# Self-Study: F5Y to L24D on a Minibinder for a META Domain Protein

The target is a META domain-containing protein from Acinetobacter ursingii, possibly one domain of a longer chain. The binder is a 63-residue minibinder.

Target sequence: MLYQQHWVATEINGFQVESSEKTPQIQFDSSSKRFSGSDGCNQIMGSFNTTDDHLSFGQIASTKMMCPDANSLTATQYQQALAKVTSYRASSQLLVLFDQNGQTLIAFKKADT
Starting binder sequence: NKLYFEPLSEKELKGFTIKDFEKLISIFYDYLDETDDEESRENIRQHLRKLRKAYEELKKEQQ

In silico complex, binder last:
Amino acid sequence: MLYQQHWVATEINGFQVESSEKTPQIQFDSSSKRFSGSDGCNQIMGSFNTTDDHLSFGQIASTKMMCPDANSLTATQYQQALAKVTSYRASSQLLVLFDQNGQTLIAFKKADT
Amino acid sequence: NKLYFEPLSEKELKGFTIKDFEKLISIFYDYLDETDDEESRENIRQHLRKLRKAYEELKKEQQ
């Protein structure tokens, strides 16, 4: 369920994220073990590892576009949340990422086509 | 519309894989098509030149 899906963030650290073209997005490539997407400001990508329900992200590589302050804040919060991820749950419609204490870091919905 | 990207350092460029570079190069060509602002277009072209150079260097290292 995790792979070959485009995920659009709906919540970061318990706060709702408004849907727009600048909403953070992520997808996972199982063959390369690379994730890619947007943090709401820049394109980001990097490695990931997963076993069963565990998930971790490697170093994030990013473009450096200048963005309005609100978008830069969202992007910073999103990347900081990604760095804390240790596990996930995925269904056909929802992806939820958790920290080591089981707290929700980021929630996503499946992207509308 | 205006777009501006800060330069990527050599260390930052080393964080990308071959497939990452291919995706980024495509994305920057899309940005180039989205703006008529010449200052933005020149900034994007400068980034494309750096991305293509780093990409070709990485390809040579993996041959």

Every structure and every outcome below is a product of computation, not of a laboratory measurement.

The site on the target combines strand residues Arg34, Gln43, Met45 and Gly46 with loop residues Gln59, Ala61, Ser62, Thr63, Lys64, Met65 and Met66. It offers two positive charges, Arg34 and Lys64, among greasy and small polar surfaces.

The starting binder meets it with a loop and two helices. In the loop, the backbones of binder Tyr4 and Glu6 hydrogen-bond with the backbones of target Met66 and Lys64, while Phe5 lies against Met65 and Leu8 against Lys64. Binder Glu12, in helix 1, forms a salt bridge with Lys64. Phe16 covers Met45, Ala61 and Ser62. In helix 2, Asp20 forms a salt bridge with Arg34, and Leu24, Ile27 and Phe28 rest on Met45, Gln43 and Thr63.

Each trial changes the baseline, meaning the best design so far. Try to predict each answer before reading it.

## Trial 1: F5Y, L8S and L24P

What happens when binder Phe5 becomes tyrosine, Leu8 becomes serine and Leu24 becomes proline, all at once?

Result: The design ranks far worse, and the baseline stays. Before the changes, Phe5 touches Met65, Leu8 touches Lys64 and Leu24, in helix 2, touches Met45. Afterwards the model cannot place the binder reliably, so no new contacts can be read. Proline inside a helix may well disturb it, but the three changes come together and none can be singled out.

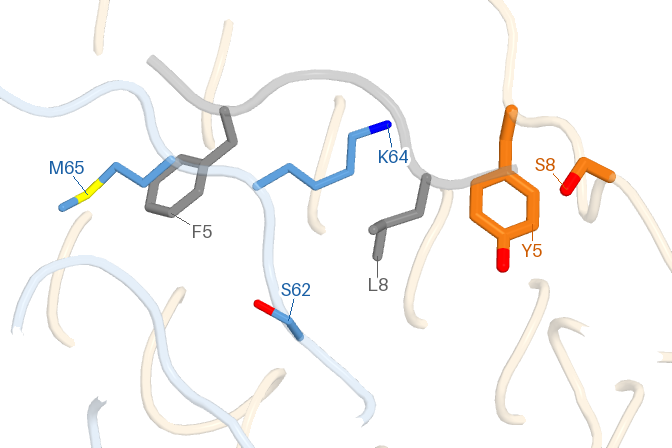
Close-up of F5Y and L8S, the variant laid onto the earlier design's pose, with the old side chains gray, the new ones orange and target residues Ser62, Lys64 and Met65 blue. Only one of the repeated predictions is pictured each time, with dashes for its possible hydrogen bonds; only those that persist from model to model count as bonds in the text.

## Trial 2: E6W, P7V and E12S

How does the baseline respond to tryptophan at position 6, valine at 7 and serine at 12?

Result: By the score, this variant is far inferior, and none of its changes is kept. All three positions meet target Lys64 in the baseline: Glu6 and Pro7 through backbone hydrogen bonds, Glu12 through a salt bridge. The variant has no dependable predicted pose. Losing two negative charges near a lysine is a likely contributor, though the trial cannot separate the changes.

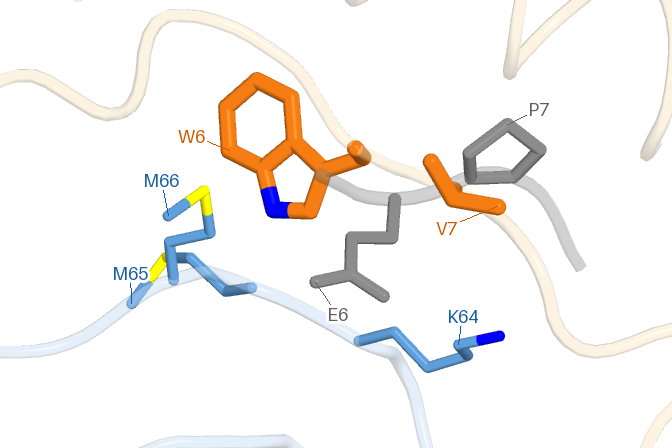
Close-up of E6W and P7V, the variant laid onto the earlier design's pose, with target residues Lys64, Met65 and Met66.

## Trial 3: L3Q, E12N and F28A

What if Leu3 becomes glutamine, Glu12 asparagine and Phe28 alanine?

Result: The modelled interaction gets far weaker, so the baseline is unchanged. Leu3 only grazes Met65 to begin with, whereas Glu12 pairs with Lys64 and Phe28 lies on Thr63. Where these residues go afterwards is too uncertain to say. Asparagine has no charge to offer Lys64 and alanine has little surface to offer Thr63, so either could plausibly contribute.

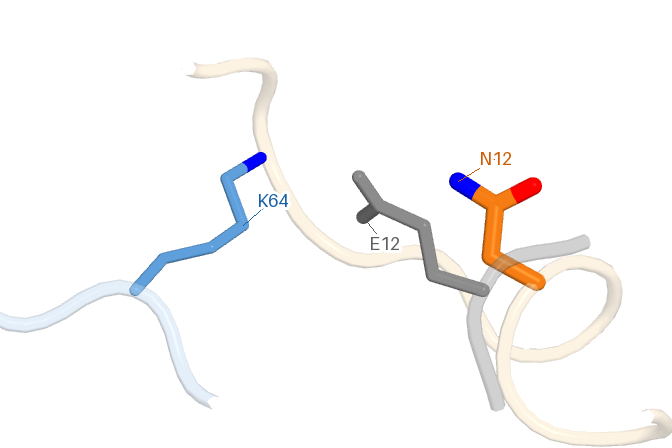
Close-up of E12N, the variant laid onto the earlier design's pose, with target residue Lys64.

## Trial 4: F16H, T17Q and D20V

Can the stretch leading into helix 2 take histidine at 16, glutamine at 17 and valine at 20?

Result: It ranks far worse, and the baseline holds. Phe16 covers Met45, Ala61 and Ser62, Thr17 touches Arg34, and Asp20 both pairs with Arg34 and touches Met45. The model gives no trustworthy arrangement for their replacements. Valine cannot form a salt bridge with Arg34, which may matter, but the trial leaves the blame shared.

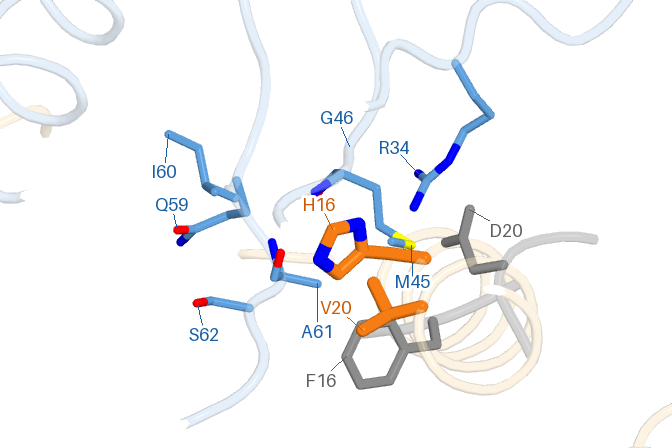
Close-up of F16H and D20V, the variant laid onto the earlier design's pose, with target residues Arg34, Met45, Gly46, Gln59, Ile60, Ala61 and Ser62.

## Trial 5: D20Q

What does exchanging Asp20 alone for glutamine do?

Result: This one change leaves the design far inferior by the score, and Asp20 stays. In the baseline it forms a salt bridge with target Arg34 and touches Met45; with glutamine, the predicted pose is no longer reliable. Glutamine is polar but uncharged, so the probable cause is the loss of the negative charge facing an arginine.

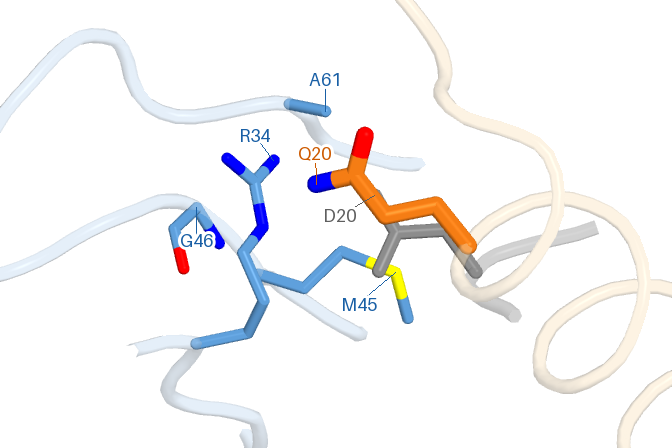
Close-up of D20Q, with target residues Arg34, Met45, Gly46 and Ala61.

## Trial 6: L3M, G15A and F16E

How do methionine at 3, alanine at 15 and glutamate at 16 fare together?

Result: Far worse is the ranking, and nothing carries forward. Leu3 and Gly15 make only marginal contact with the target, but Phe16 covers Met45, Ala61 and Ser62. The variant's binding pose is unresolved. A charged glutamate is a poor stand-in for an aromatic ring over Met45 and Ala61, which makes F16E a reasonable suspect rather than a proven one.

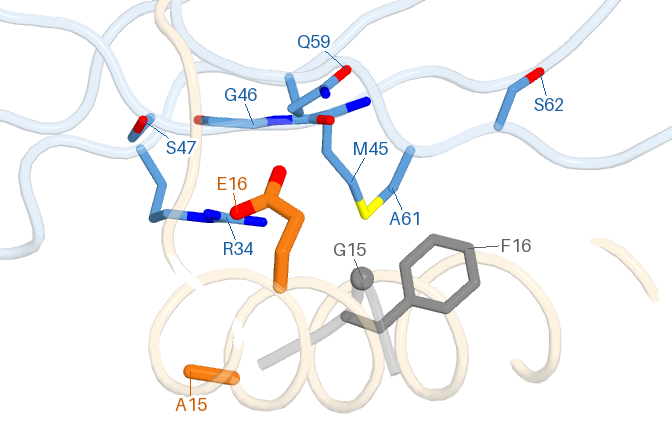
Close-up of F16E and G15A, the variant laid onto the earlier design's pose, with target residues Arg34, Met45, Gly46, Ser47, Gln59, Ala61 and Ser62.

## Trial 7: D20L

Could leucine, a greasy side chain, serve at position 20?

Result: The modelled interaction becomes far weaker, and the baseline keeps Asp20. Asp20 has two roles, a salt bridge with Arg34 and a contact with Met45. Leucine might in principle suit Met45, yet the model finds no dependable pose. As with glutamine, the missing negative charge is the likely reason.

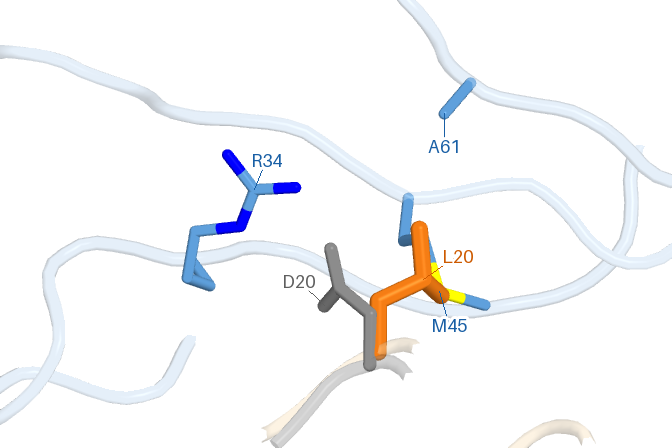
Close-up of D20L, the variant laid onto the earlier design's pose, with target residues Arg34, Met45 and Ala61.

## Trial 8: L8F, T17R and L24V

What follows from phenylalanine at 8, arginine at 17 and valine at 24?

Result: The variant ranks far worse, and all three changes are dropped. Leu8 touches Lys64, Thr17 touches Arg34 and Leu24 touches Met45 beforehand; no contacts can be trusted afterwards. T17R sets a positive charge near the target's own Arg34, so repulsion is a possible factor, but the trial does not isolate it.

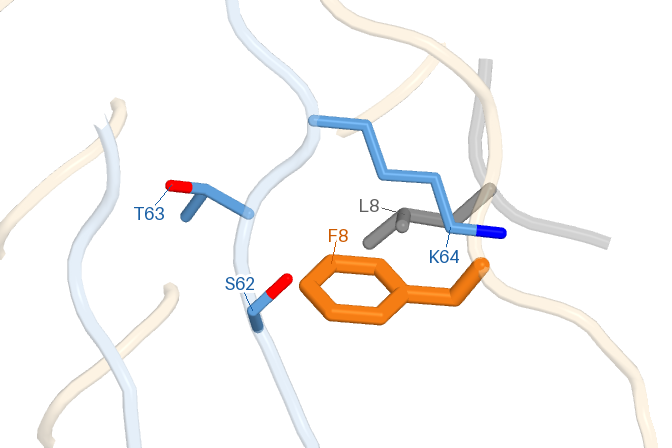
Close-up of L8F, with target residues Ser62, Thr63 and Lys64.

## Trial 9: P7A, E12R and T17S

What if Pro7 becomes alanine, Glu12 arginine and Thr17 serine?

Result: By the score the design is far inferior, and the baseline stands. Pro7 contributes a backbone hydrogen bond to Lys64, Glu12 a salt bridge with the same lysine, and Thr17 a contact with Arg34. None of this can be traced in the variant, whose pose is uncertain. E12R puts a positive charge where a negative one met Lys64, a likely though unisolated source of trouble.

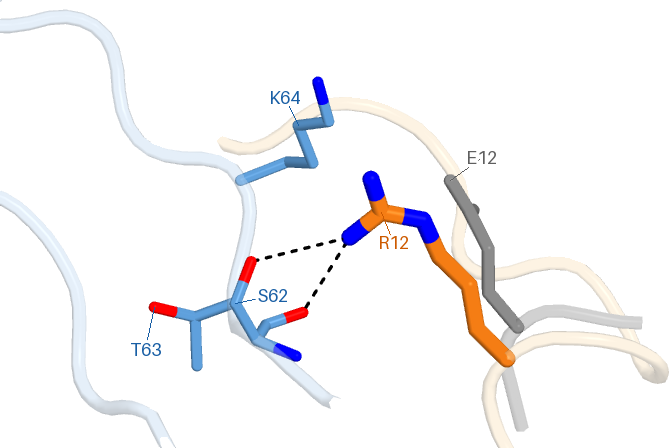
Close-up of E12R, with target residues Ser62, Thr63 and Lys64.

## Trial 10: F5V

How does the loop manage with valine in place of Phe5, and nothing else changed?

Result: It ranks worse, a plain drop, and phenylalanine stays. Phe5 lies against target Met65, and the model does not place valine there with confidence. Valine is smaller and has no aromatic ring, so it probably covers less of the methionine.

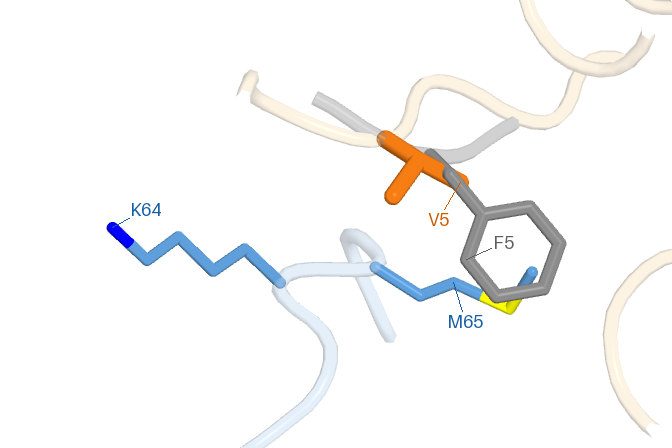
Close-up of F5V, with target residues Lys64 and Met65.

## Trial 11: D20E

Glutamate has the same charge as aspartate but a longer side chain. What does it do at position 20?

Result: The modelled interaction gets weaker, though the fall is smaller than with glutamine or leucine here. Asp20 remains in the baseline. Its salt bridge with Arg34 and contact with Met45 cannot be confirmed for glutamate, since the pose is unreliable. The likely reading is that charge matters at this position, and side-chain length does too.

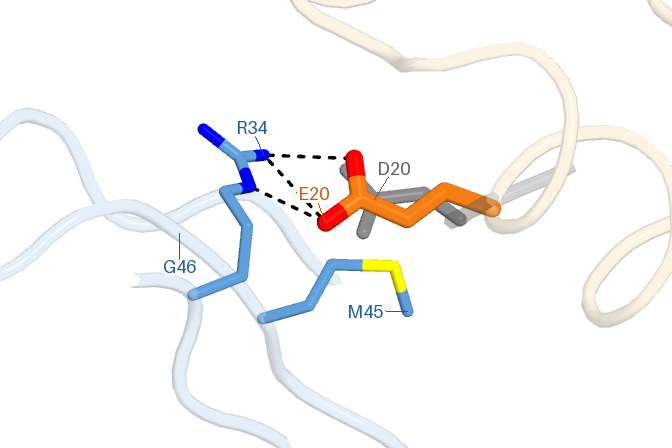
Close-up of D20E, with target residues Arg34, Met45 and Gly46.

## Trial 12: K19P

What does proline do at position 19, near the start of helix 2?

Result: The change ranks better, so K19P enters the baseline. The contacts do not explain why: Lys19 merely brushes target Ser31, Pro19 has no lasting contact, and Lys23 loses its touch on Ser36. One possible reason is that proline stiffens the backbone and is usually tolerated in a helix's first turn.

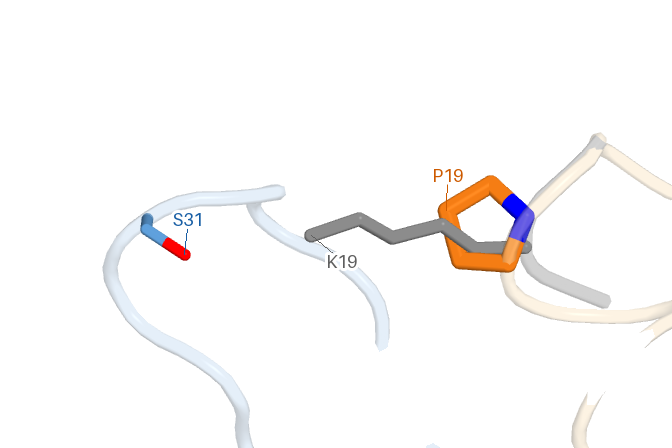
Close-up of K19P, with target residue Ser31.

## Trial 13: L8Y

With Pro19 in place, what does tyrosine bring to position 8?

Result: The new design is superior by the score, and L8Y joins the baseline. Leu8 only touches Lys64; Tyr8 keeps that contact and adds a side-chain hydrogen bond to the backbone of Ser62. Nearby, Phe5 now reaches Thr63 and Lys64, and Glu6 touches Met66. There are costs: Gly15 loses a backbone hydrogen bond to Arg34, Phe16 its contact with Ser62, and Thr17 its contact with Arg34. Tyrosine's mix of ring and hydroxyl plausibly accounts for the gain.

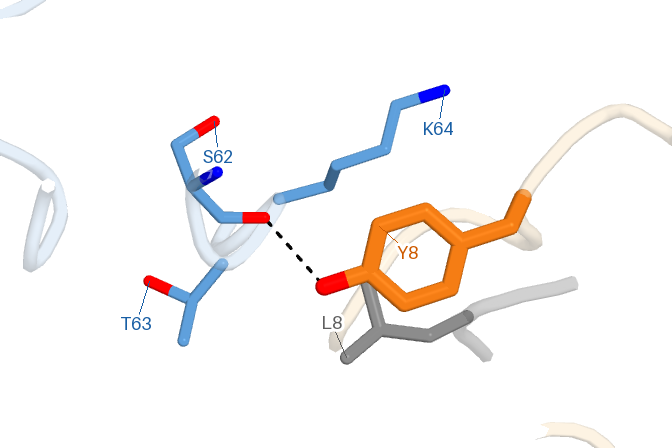
Close-up of L8Y, with target residues Ser62, Thr63 and Lys64.

## Trial 14: Y8L, I27A and F28L

What happens if position 8 returns to leucine while Ile27 becomes alanine and Phe28 leucine?

Result: This combination ranks worse, and the baseline keeps Tyr8, Ile27 and Phe28. Leu8 still touches Lys64 but lacks the hydrogen bond to Ser62. Ala27 stays on Gln43, while Leu28 loses the steady contact Phe28 had with Thr63. The loss of two aromatic rings and a hydroxyl fits the drop, without showing which change matters most.

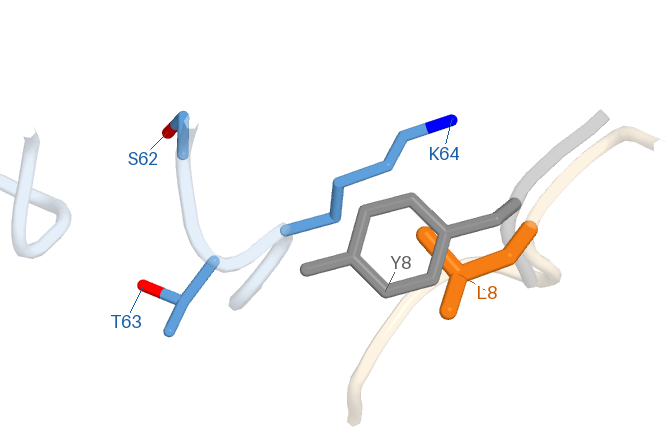
Close-up of Y8L, with target residues Ser62, Thr63 and Lys64.

## Trial 15: Y4L, G15Y and F28Y

What if Tyr4 becomes leucine while Gly15 and Phe28 both become tyrosine?

Result: The modelled interaction gets stronger, and all three changes join the baseline. Leu4 keeps the backbone hydrogen bonding with Met66 but not the side-chain contact. Tyr15 gains a contact with Gln59, and Tyr28 stays on Thr63 while its side chain adds a hydrogen bond to the backbone of Lys64. In exchange, Phe5 leaves Thr63, Pro7 loses its backbone hydrogen bond to Lys64, and Glu12 loses some contact with that lysine. The two new tyrosines probably help, but the credit cannot be divided.

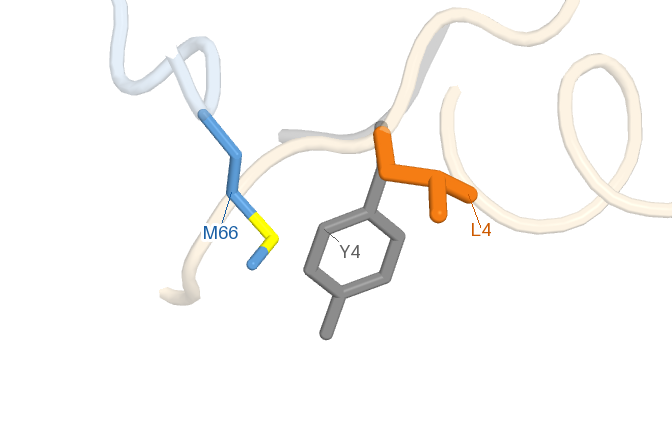
Close-up of Y4L, with target residue Met66.

## Trial 16: I27Y

Does tyrosine at position 27, in helix 2, alter the ranking?

Result: The two designs rank about level, so the change is not adopted and Ile27 stays. Ile27 touches Gln43 and Thr63. Tyr27 keeps both, adds a hydrogen bond to Gln43 and reaches Met45, and binder Tyr31 now touches Thr63. Why these extra contacts bring no predicted gain is not evident from the interface.

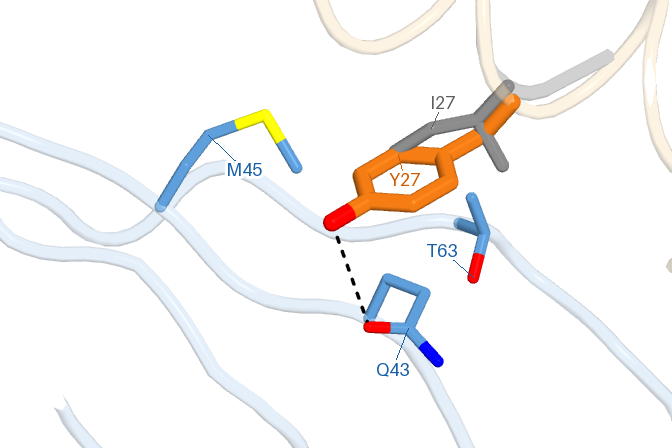
Close-up of I27Y, with target residues Gln43, Met45 and Thr63.

## Trial 17: K23F

What does phenylalanine do in place of Lys23?

Result: It is inferior by the score, and Lys23 remains. Lys23 touches Met45; Phe23 does so too and adds Ser36. The contacts therefore do not account for the drop. A greasy ring left partly exposed to water could be a cost, but that is only a guess.

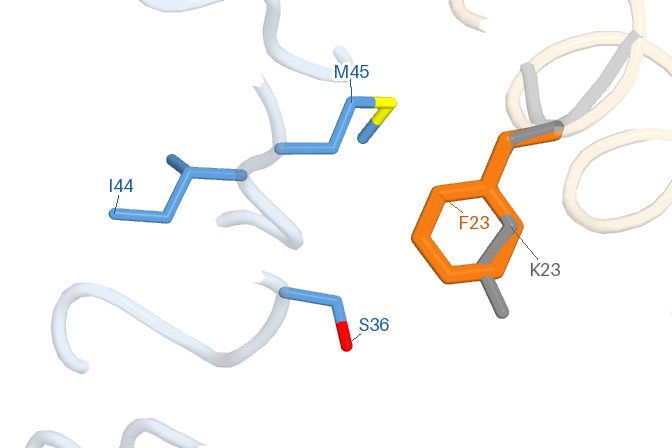
Close-up of K23F, with target residues Ser36, Ile44 and Met45.

## Trial 18: L24D

How does helix 2 take aspartate at position 24?

Result: The change ranks far worse, and Leu24 stays. Leu24 lies across Met45, Ser62 and Thr63, whereas Asp24 just grazes Thr63. Tyr15 also loses Gln59. A small charged side chain is probably a bad match for the greasy contact with Met45.

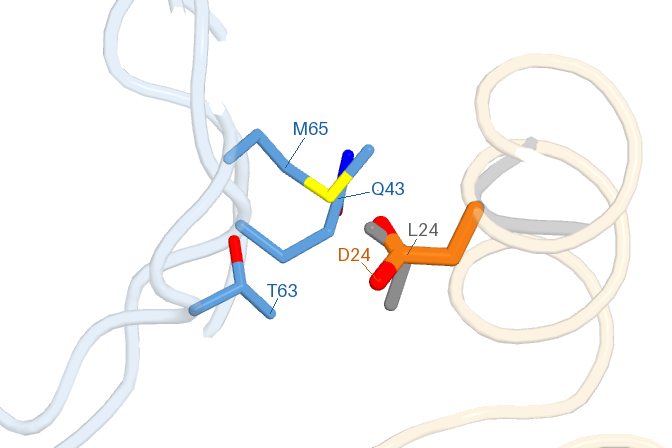
Close-up of L24D, the old binder laid onto the new pose, with target residues Gln43, Thr63 and Met65.

## The Best Design: K19P, L8Y, Y4L, G15Y and F28Y

The overall best is the baseline after trial 15, carrying these five changes. It ranks far better than the starting design, and its interface is predicted with confidence.

Final binder sequence: NKLLFEPYSEKELKYFTIPDFEKLISIYYDYLDETDDEESRENIRQHLRKLRKAYEELKKEQQ

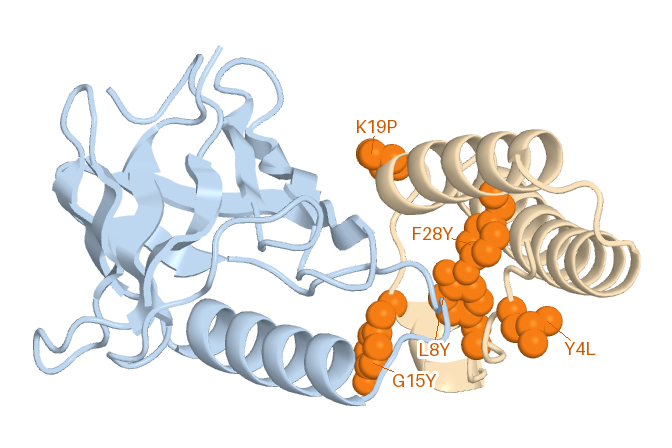
The whole final complex, with the target pale blue, the binder pale orange and the side chains that differ from the start shown as orange spheres.

## What This Target Wants From a Binder

The predictions favor a negative charge of the right length opposite Arg34. Asp20 is the clearest case: glutamine and leucine, each tried alone, fall far, and glutamate falls less but still falls. Glu12 probably plays a similar part opposite Lys64, although its replacements were only tested alongside other changes.

Around Lys64 and its neighbors, the predictions favor aromatic side chains, especially ones that can also hydrogen-bond. Tyr8 earns its place alone. Tyr28 and Tyr15 arrive together with Leu4, so their separate worth is unknown. Phe5 is better than valine against Met65; tyrosine there was tested only in a group that failed.

Over Met45, Leu24 should stay greasy, since aspartate alone is heavily penalized. Phe16 probably belongs there too, but its replacements were never tested singly. Lys23 is preferred to phenylalanine, and position 27 accepts isoleucine or tyrosine about equally.

Pro19 helps for reasons the contacts do not show. The plainest things to avoid are removing the charge at position 20 and placing one at position 24. It is also unwise to count contacts as proof of gain: I27Y and K23F both add some, and neither ranks better.